# Editing a minibinder against a methyl-accepting chemotaxis protein

The target was a methyl-accepting chemotaxis protein from Gammaproteobacteria, possibly a single domain of it.

Target sequence: RVLFRSIVTTIQSVAEQTNLLALNAAIEAARAGDMGRGFAVVADEVRQLAARTSGATVEIKNVVTENVKLTQQINHNMQTIESSAQENNNQITTVAGIMQEISKGAEHVARVVSSLFK

Starting binder, 71 residues: SDDEDDEEEEALEELEEIIEDAEKILEKIEKVDPGPNDAAKKFMKLLYKAAKILADLLEDLEDEYEEEESD

Predicted complex (target, then binder):
């Protein structure tokens, strides 16, 4: 679905911008000295959050891409199996017809043999 | 395979952990006093917005993934 890829792209863009924002915030916190310590901690945590988000989003994209490929392969294999099953059914019908003709022939031979022994 | 099912579950669990951590960070931002510096005040507001947007987008991503799996 197009929405999923759009969300992934947006997350990666926002995460990159968030990482840069958090870096600049950490610089400003350093300039504030002791008064900036709480700010610096939060800025670093947001930076780590952005990095983890980017990594996890890439990983999810890869899993979804592989699942789509596997699903397409499964669908193709199922179509092949269905075609083979149809051909097998056709062959079974043909064999059944041949066995009926053999049975009719055996009955005919038995009748001829019986008439010879009166 | 079993390995791919494990990778998918691990990736979804990672998303949920990141969302939870983002919510904790949002709470920490609300408690931090940026002081009188106008630049620090602006950066705190921007950090809050950024973390909130990431958390909301991750929730949207998780929801979209679950809908795709249900189909």
């Amino acid at each position: 679905r197009v929405l999923f890829r759009s969300i992934v792209t947006t997350i990666q863009s926002v995460a990159e911008q968030t990482n840069l924002l958090a870096l600049n915030a950490a610089i400003e916190a350093a300039r504030a000295g002791d008064m900036g310590r709480g700010f610096a901690v939060v800025a670093d945590e947001v930076r780590q959050l952005a990095a983890r988000t980017s990594g996890a989003t890439v990983e999810i994209k890869n899993v979804v891409t592989e699942n789509v490929k596997l699903t397409q392969q499964i669908n193709h294999n199922m179509q092949t199996i269905e075609s083979s099953a149809q051909e097998n059914n056709n062959q079974i019908t043909t064999v059944a017809g041949i066995m009926q003709e053999i049975s009719k022939g055996a009955e005919h031979v038995a009748r001829v043999v019986s008439s010879l022994f009166k | 395979s079993d390995d791919e099912d494990d990778e998918e579950e691990e990736a979804l669990e990672e998303l949920e952990e990141i969302i939870e951590d983002a919510e904790k960070i949002l709470e920490k931002i609300e408690k931090v006093d940026p002081g009188p510096n106008d630049a620090a005040k602006k950066f705190m507001k921007l950090l809050y917005k950024a973390a909130k947007i990431l958390a909301d987008l991750l929730e949207d991503l998780e929801d979209e993934y679950e809908e795709e799996e249900s189909d």

All structures and binding effects here were predicted by computer, and none was measured.

## Trial 1

Logged D21E/F43V/L57F on the starting binder, the first template. D21 had formed a salt bridge with target R52. F43 had packed against target L21, N24, A25, E28 and F39, and L57 against target T10, I11 and V14.

Predicted affinity: much worsened, with no reliable binding pose. Valine probably could not fill the ring's space, though either other edit may have contributed.

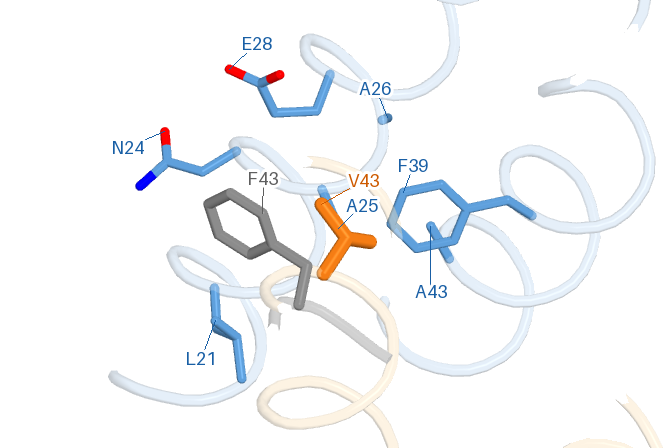
F43V overlaid on the template's pose near target L21, A25 and F39, with the old side chain gray, the new one orange and target residues blue. Only one of the repeated predictions is pictured each time, with dashes for its possible hydrogen bonds; only those that persist from model to model count as bonds in the text.

## Trial 2

In A11W/I29Y/L54V, A11 had touched target I60, I29 target V42, and L54 target V14, A15, T18 and A50.

Predicted binding afterward: greatly reduced. No dependable pose emerged. The new aromatics may have crowded the first helix's contacts, while valine shortened the second helix's reach.

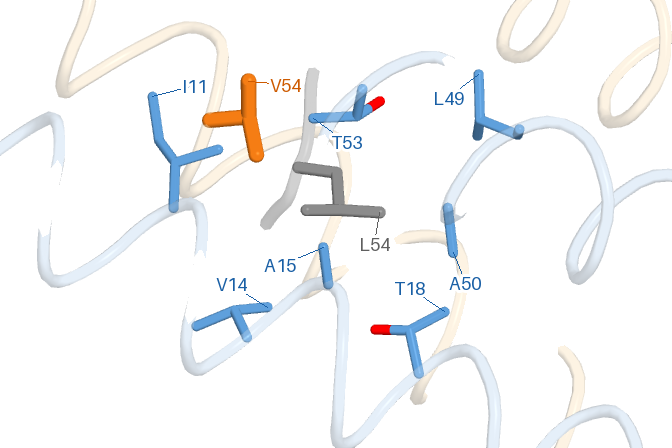
L54V overlaid on the template's pose, near target V14, T18 and A50.

## Trial 3

I18L/F43L/L54M changed I18, which had rested on target R52, along with F43 beside target F39 and L54 beside target V14 and T18.

The variant's computed affinity was far below the template's, and its placement was uncertain. All three residues stayed hydrophobic, suggesting that shape mattered too.

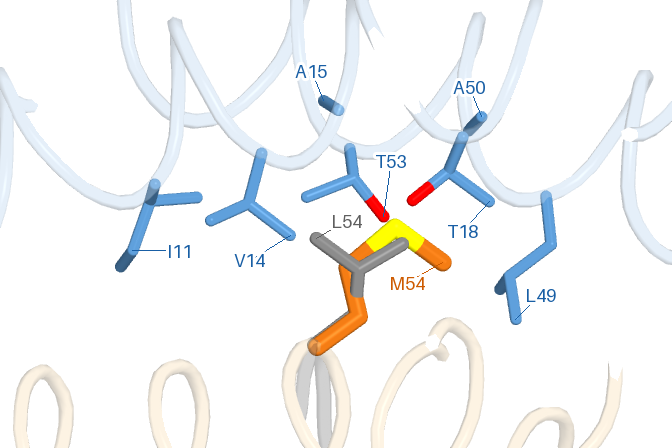
L54M among target V14, A15, T18 and A50.

## Trial 4

Logged L46I/L61V/E64Q. L46 had contacted target L21, L61 target F4, I7 and I11, and E64 target L3 and I7.

Predicted affinity: sharply worsened, without a trustworthy pose. Isoleucine and valine branch near the backbone and suit helices less well than leucine, and V61 may also have fallen short of its hydrophobic patch.

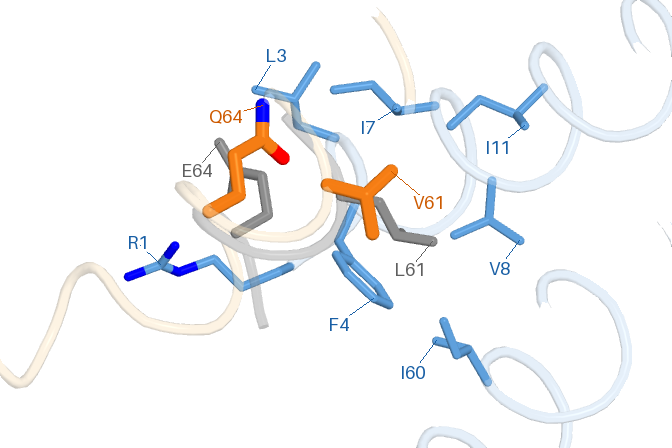
L61V/E64Q near target L3, F4, I7 and I11.

## Trial 5

In I29L/M44E/L47Q, I29 had met target V42 and M44 target F39. L47 had nestled among target L21, A22, A25, F39, A43 and V46.

Modelled binding afterward: greatly reduced. No convincing complex formed. Burying glutamine and glutamate against this nonpolar surface would likely strip their water without supplying hydrogen-bond partners.

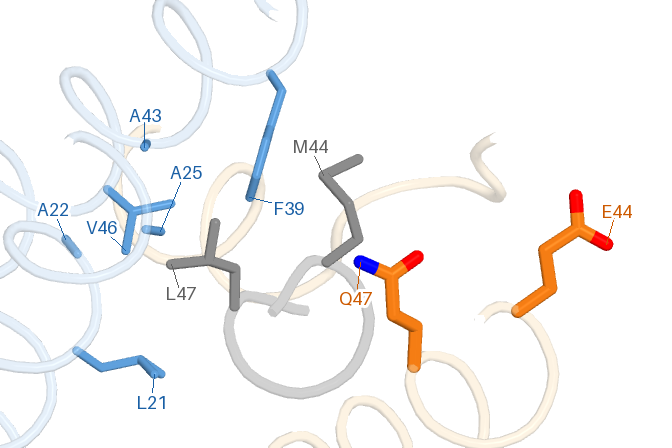
L47Q/M44E overlaid on the template's pose, near target L21, F39 and V46.

## Trial 6

E17F/P36Q/F43L altered E17 and loop residue P36, which had only grazed target R52 and M35 respectively, and F43, which had spanned target L21, A25 and F39.

The variant's expected affinity was far lower than the template's, with no settled pose. Losing the F43 ring was again a plausible cause, though replacing proline could also have loosened the loop.

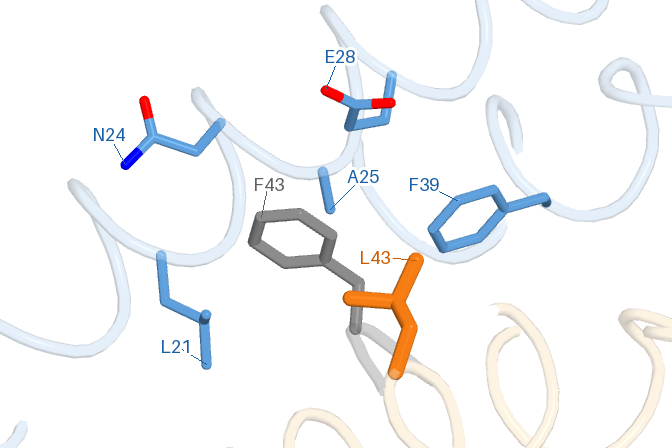
F43L overlaid on the template's pose, near target L21, A25 and F39.

## Trial 7

Logged E14R/L46V/L61Y. E14 had lain against target A56, L46 against target L21, and L61 against target F4, I7 and I11.

Predicted affinity: much worsened, and the pose was unreliable. Tyrosine may have been too bulky for leucine's site, and R14 may have been repelled by target R52.

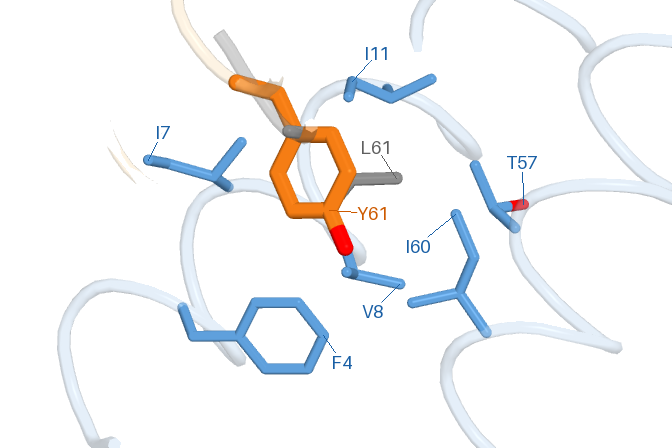
L61Y near target F4, I7 and I11.

## Trial 8

A39I/I53L/A55K fell on the second helix. A39 had touched target E28 and I53 target V14, while A55 had no lasting target contact.

Predicted binding afterward: improved. This variant became the template.

I39 and L53 kept the same partners, K55 stayed clear of the target, and binder L54 gained contact with target L49. Isoleucine may have covered more of target E28's carbon chain, leucine may have steadied the helix, and lysine may have offset the binder's many acidic residues. No edit could be credited alone.

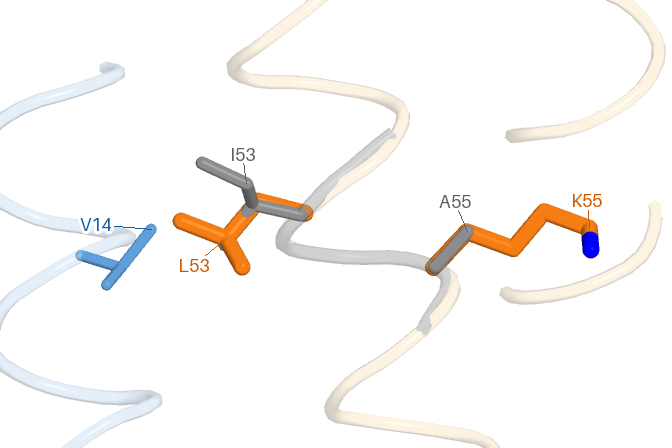
I53L/A55K, shown with target V14.

## Trial 9

In I18V/I39T/L53F, I18 had packed against target R52, I39 against target E28, and L53 against target V14.

The variant's computed affinity was lower than the template's.

Each new residue kept its partner, and V18 also touched target T53. Binder A11 and E14 picked up target E59 and A56 respectively, but binder L54 lost target L49 and A50. The larger F53 may have nudged its neighbour out of place.

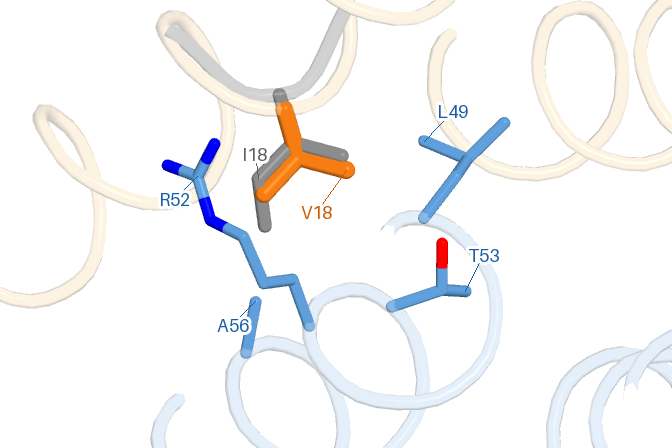
I18V near target L49, R52 and T53.

## Trial 10

Logged D33N/L47N/E64L. Loop residue D33 had made no consistent contact, L47 had filled the hollow around target A22, A25 and V46, and E64 had leaned on target L3 and I7.

Predicted affinity: sharply worsened, with no credible pose. As with glutamine earlier, an amide at binder position 47 probably suited its nonpolar surroundings poorly.

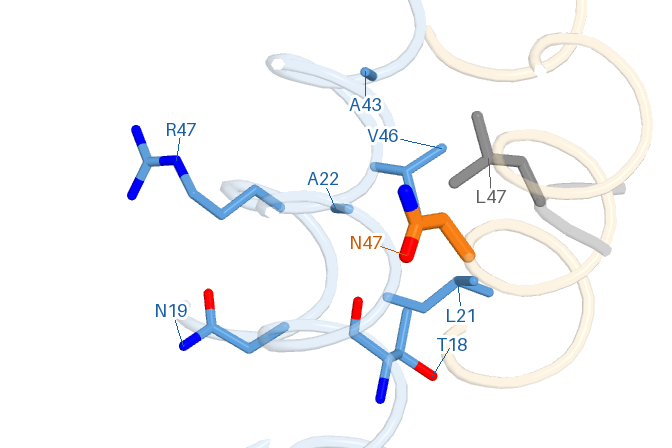
L47N overlaid on the template's pose, near target L21, A22 and V46.

## Trial 11

In E8S/L58Q/E64R, E8 had touched target V63, L58 target T53, and E64 target L3 and I7.

Modelled binding afterward: greatly reduced. The binder could not be placed reliably. Serine and glutamine may have weakened packing, and R64 put a positive charge near the target's arginine-bearing N-terminus.

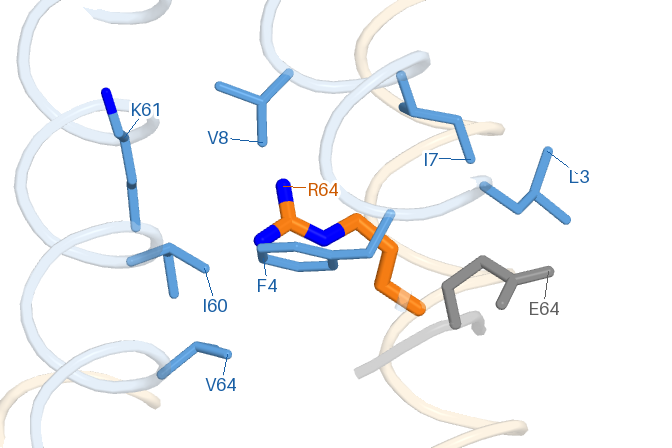
E64R overlaid on the template's pose, near target L3, F4 and I7.

## Trial 12

E4D/L12F/L54Y changed E4 and L12, which had brushed target L70 and I60 respectively, and L54, which had sat among target V14, A15, T18, L49 and A50.

The variant's expected affinity was far below the template's, and no dependable pose was found. Tyrosine probably overfilled the space between the target's helices.

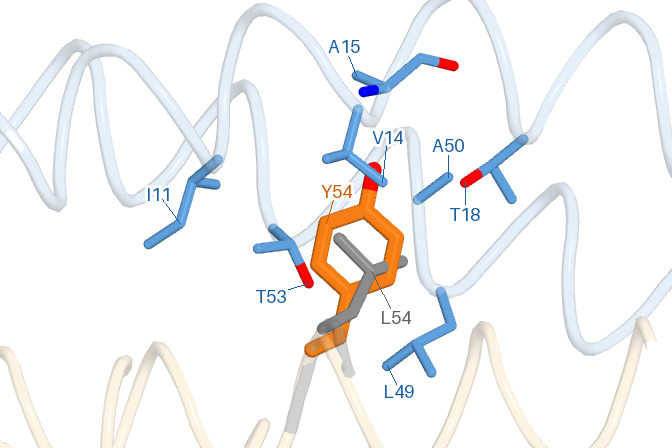
L54Y among target V14, T18, L49 and A50.

## Trial 13

Logged E4I/L58N/E68L. E4 had skimmed target L70, L58 had packed on target T53, and E68 had hydrogen-bonded to the backbone of target R1.

Predicted affinity: much worsened.

I4 lightly touched target E66 and N67, N58 hydrogen-bonded to target T53, L68 met target F4, and binder L54 gained target T53. These contacts did not explain so large a drop, though asparagine may have weakened the helix and its hydrophobic face.

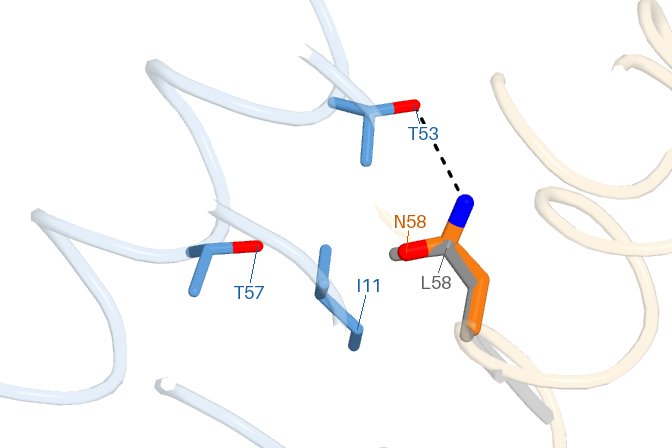
L58N near target I11, T53 and T57.

## Trial 14

In V32W/L61Y/E64W, loop residue V32 had rested on target G38 and F39, L61 on target F4, I7 and I11, and E64 on target L3 and I7.

Predicted binding afterward: greatly reduced, without a reliable pose. Large rings at both ends of the interface may have held the helices off the target.

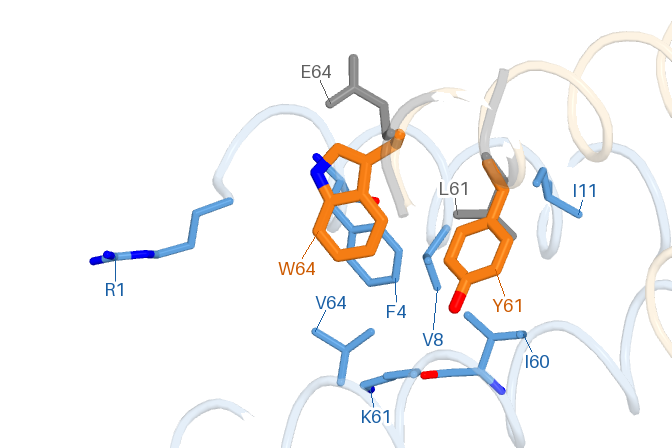
L61Y/E64W overlaid on the template's pose, near target F4, I11 and I60.

## Trial 15

L54Y/D60M/E64V replaced L54, wedged between target T18 and A50, D60, at the fringe of target I7, and E64, against target L3 and I7.

The variant's computed affinity was far lower than the template's, and its position was unresolved. Crowding by Y54 was again plausible, as was the loss of two acidic residues near target R1.

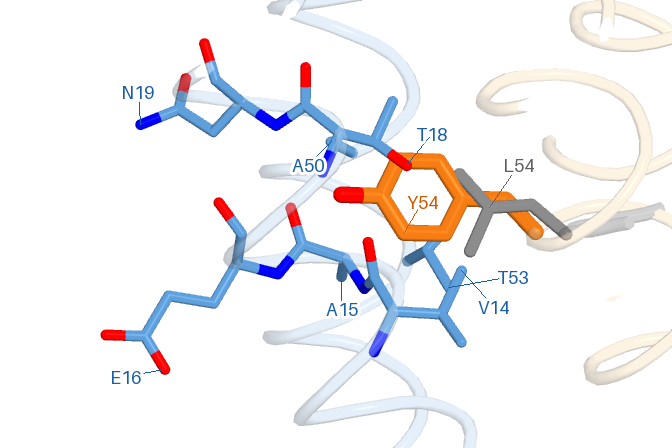
L54Y overlaid on the template's pose, near target V14, T18 and A50.

## Trial 16

Logged I39P/F43M/L61I. I39 had contacted target E28, F43 the patch around target A25 and F39, and L61 target F4, I7 and I11.

Predicted affinity: sharply worsened, with no convincing pose. Proline may have distorted the start of the second helix, while methionine lacked F43's flat face and isoleucine differed in shape from L61.

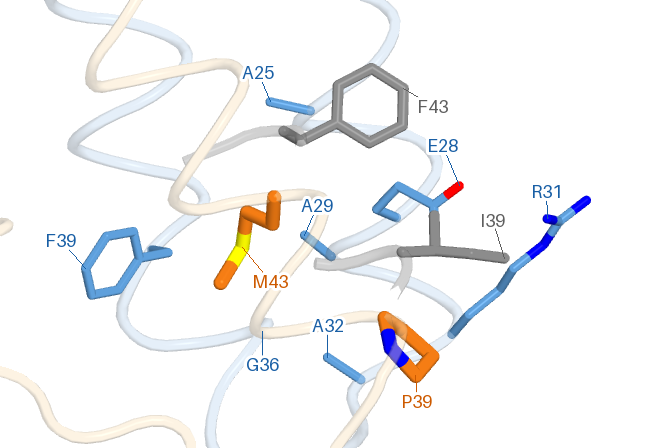
F43M/I39P near target A25, E28 and F39.

## Trial 17

In E4Q/L46K/E68A, E4 had grazed target L70, L46 had packed on target L21, and E68 had hydrogen-bonded to target R1's backbone.

Predicted binding afterward: improved. These edits were carried into the template.

Q4 hydrogen-bonded to target N67 and packed against target L70, and K46 still touched target L21. A68 made no lasting contact, and binder V32 lost target F39. Glutamine's amide probably paired well with the asparagine, while lysine, unlike the shorter isoleucine and valine, could plausibly pack with its charge left in water. Their separate effects were unknown.

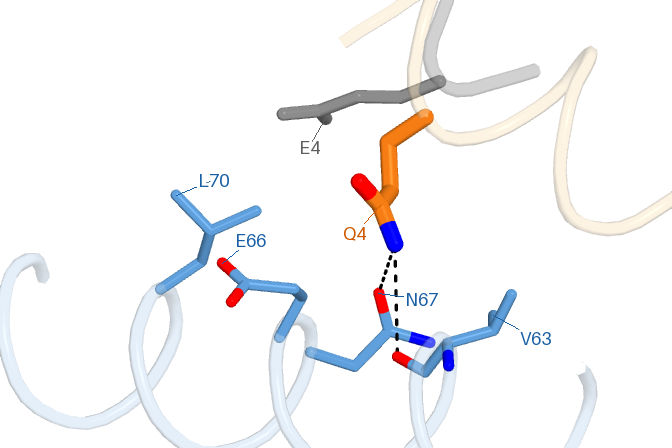
E4Q near target E66, N67 and L70.

## Trial 18

In L12S/F43H/A50R, L12 had brushed target I60, F43 had covered target L21, N24, A25, E28 and F39, and A50 had touched target T18.

The variant's expected affinity was lower than the template's.

S12 lost contact, and H43 retained only target E28 and F39. R50 packed on target Q17 and T18 and hydrogen-bonded to Q17. Binder E8 gained a hydrogen bond to target N67, and binder L15 and Y65 met target I60 as binder A11 left it. These gains apparently did not offset the smaller, more polar ring's lost packing.

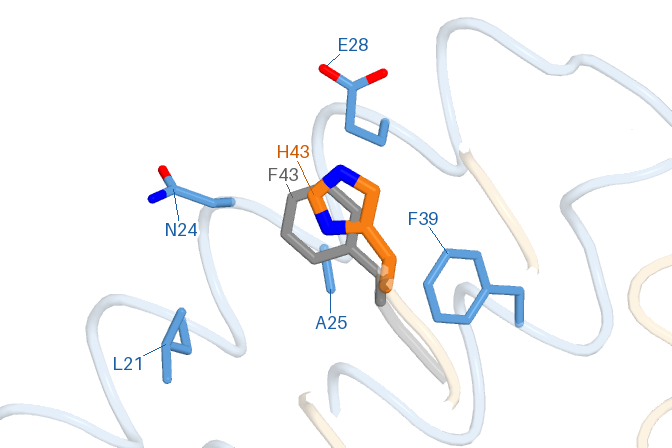
F43H near target L21, A25, E28 and F39.

## Final design

The best design was the trial 17 variant, carrying E4Q/A39I/L46K/I53L/A55K/E68A. It had a confidently modelled interface and was predicted to bind better than the start.

Final sequence: SDDQDDEEEEALEELEEIIEDAEKILEKIEKVDPGPNDIAKKFMKKLYKAAKLLKDLLEDLEDEYEEAESD

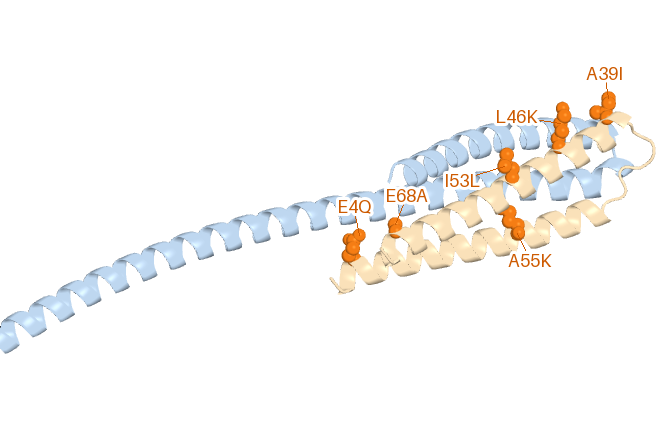
The final complex, with the target pale blue, the binder pale orange and the side chains that differ from the start as orange spheres.

## What the predictions favored

The predictions favored a hydrophobic stripe along the binder's second helix. It needed phenylalanine at 43 against target L21, A25 and F39, and leucines at 47 (target A22 and V46), 54 (target V14, T18 and A50), 57 (target I11), 58 (target T53) and 61 (target F4 and I7). Every variant that altered one of these fared worse, as did every one replacing binder E64. Edits always came in threes, so these preferences remain inferences.

On the first helix, the best model kept binder A11, I18, I25 and I29 packed against the target, with salt bridges from binder D21 to target R52 and binder K28 to target E45. The favored changes lay around the edges: glutamine at 4 beside target N67, isoleucine at 39, leucine at 53, lysines at 46 and 55, and alanine at 68.

The predictions argued against polar side chains at binder 47 and 58, tyrosine at 54 or 61, and even conservative hydrophobic swaps at 43, 54 and 61.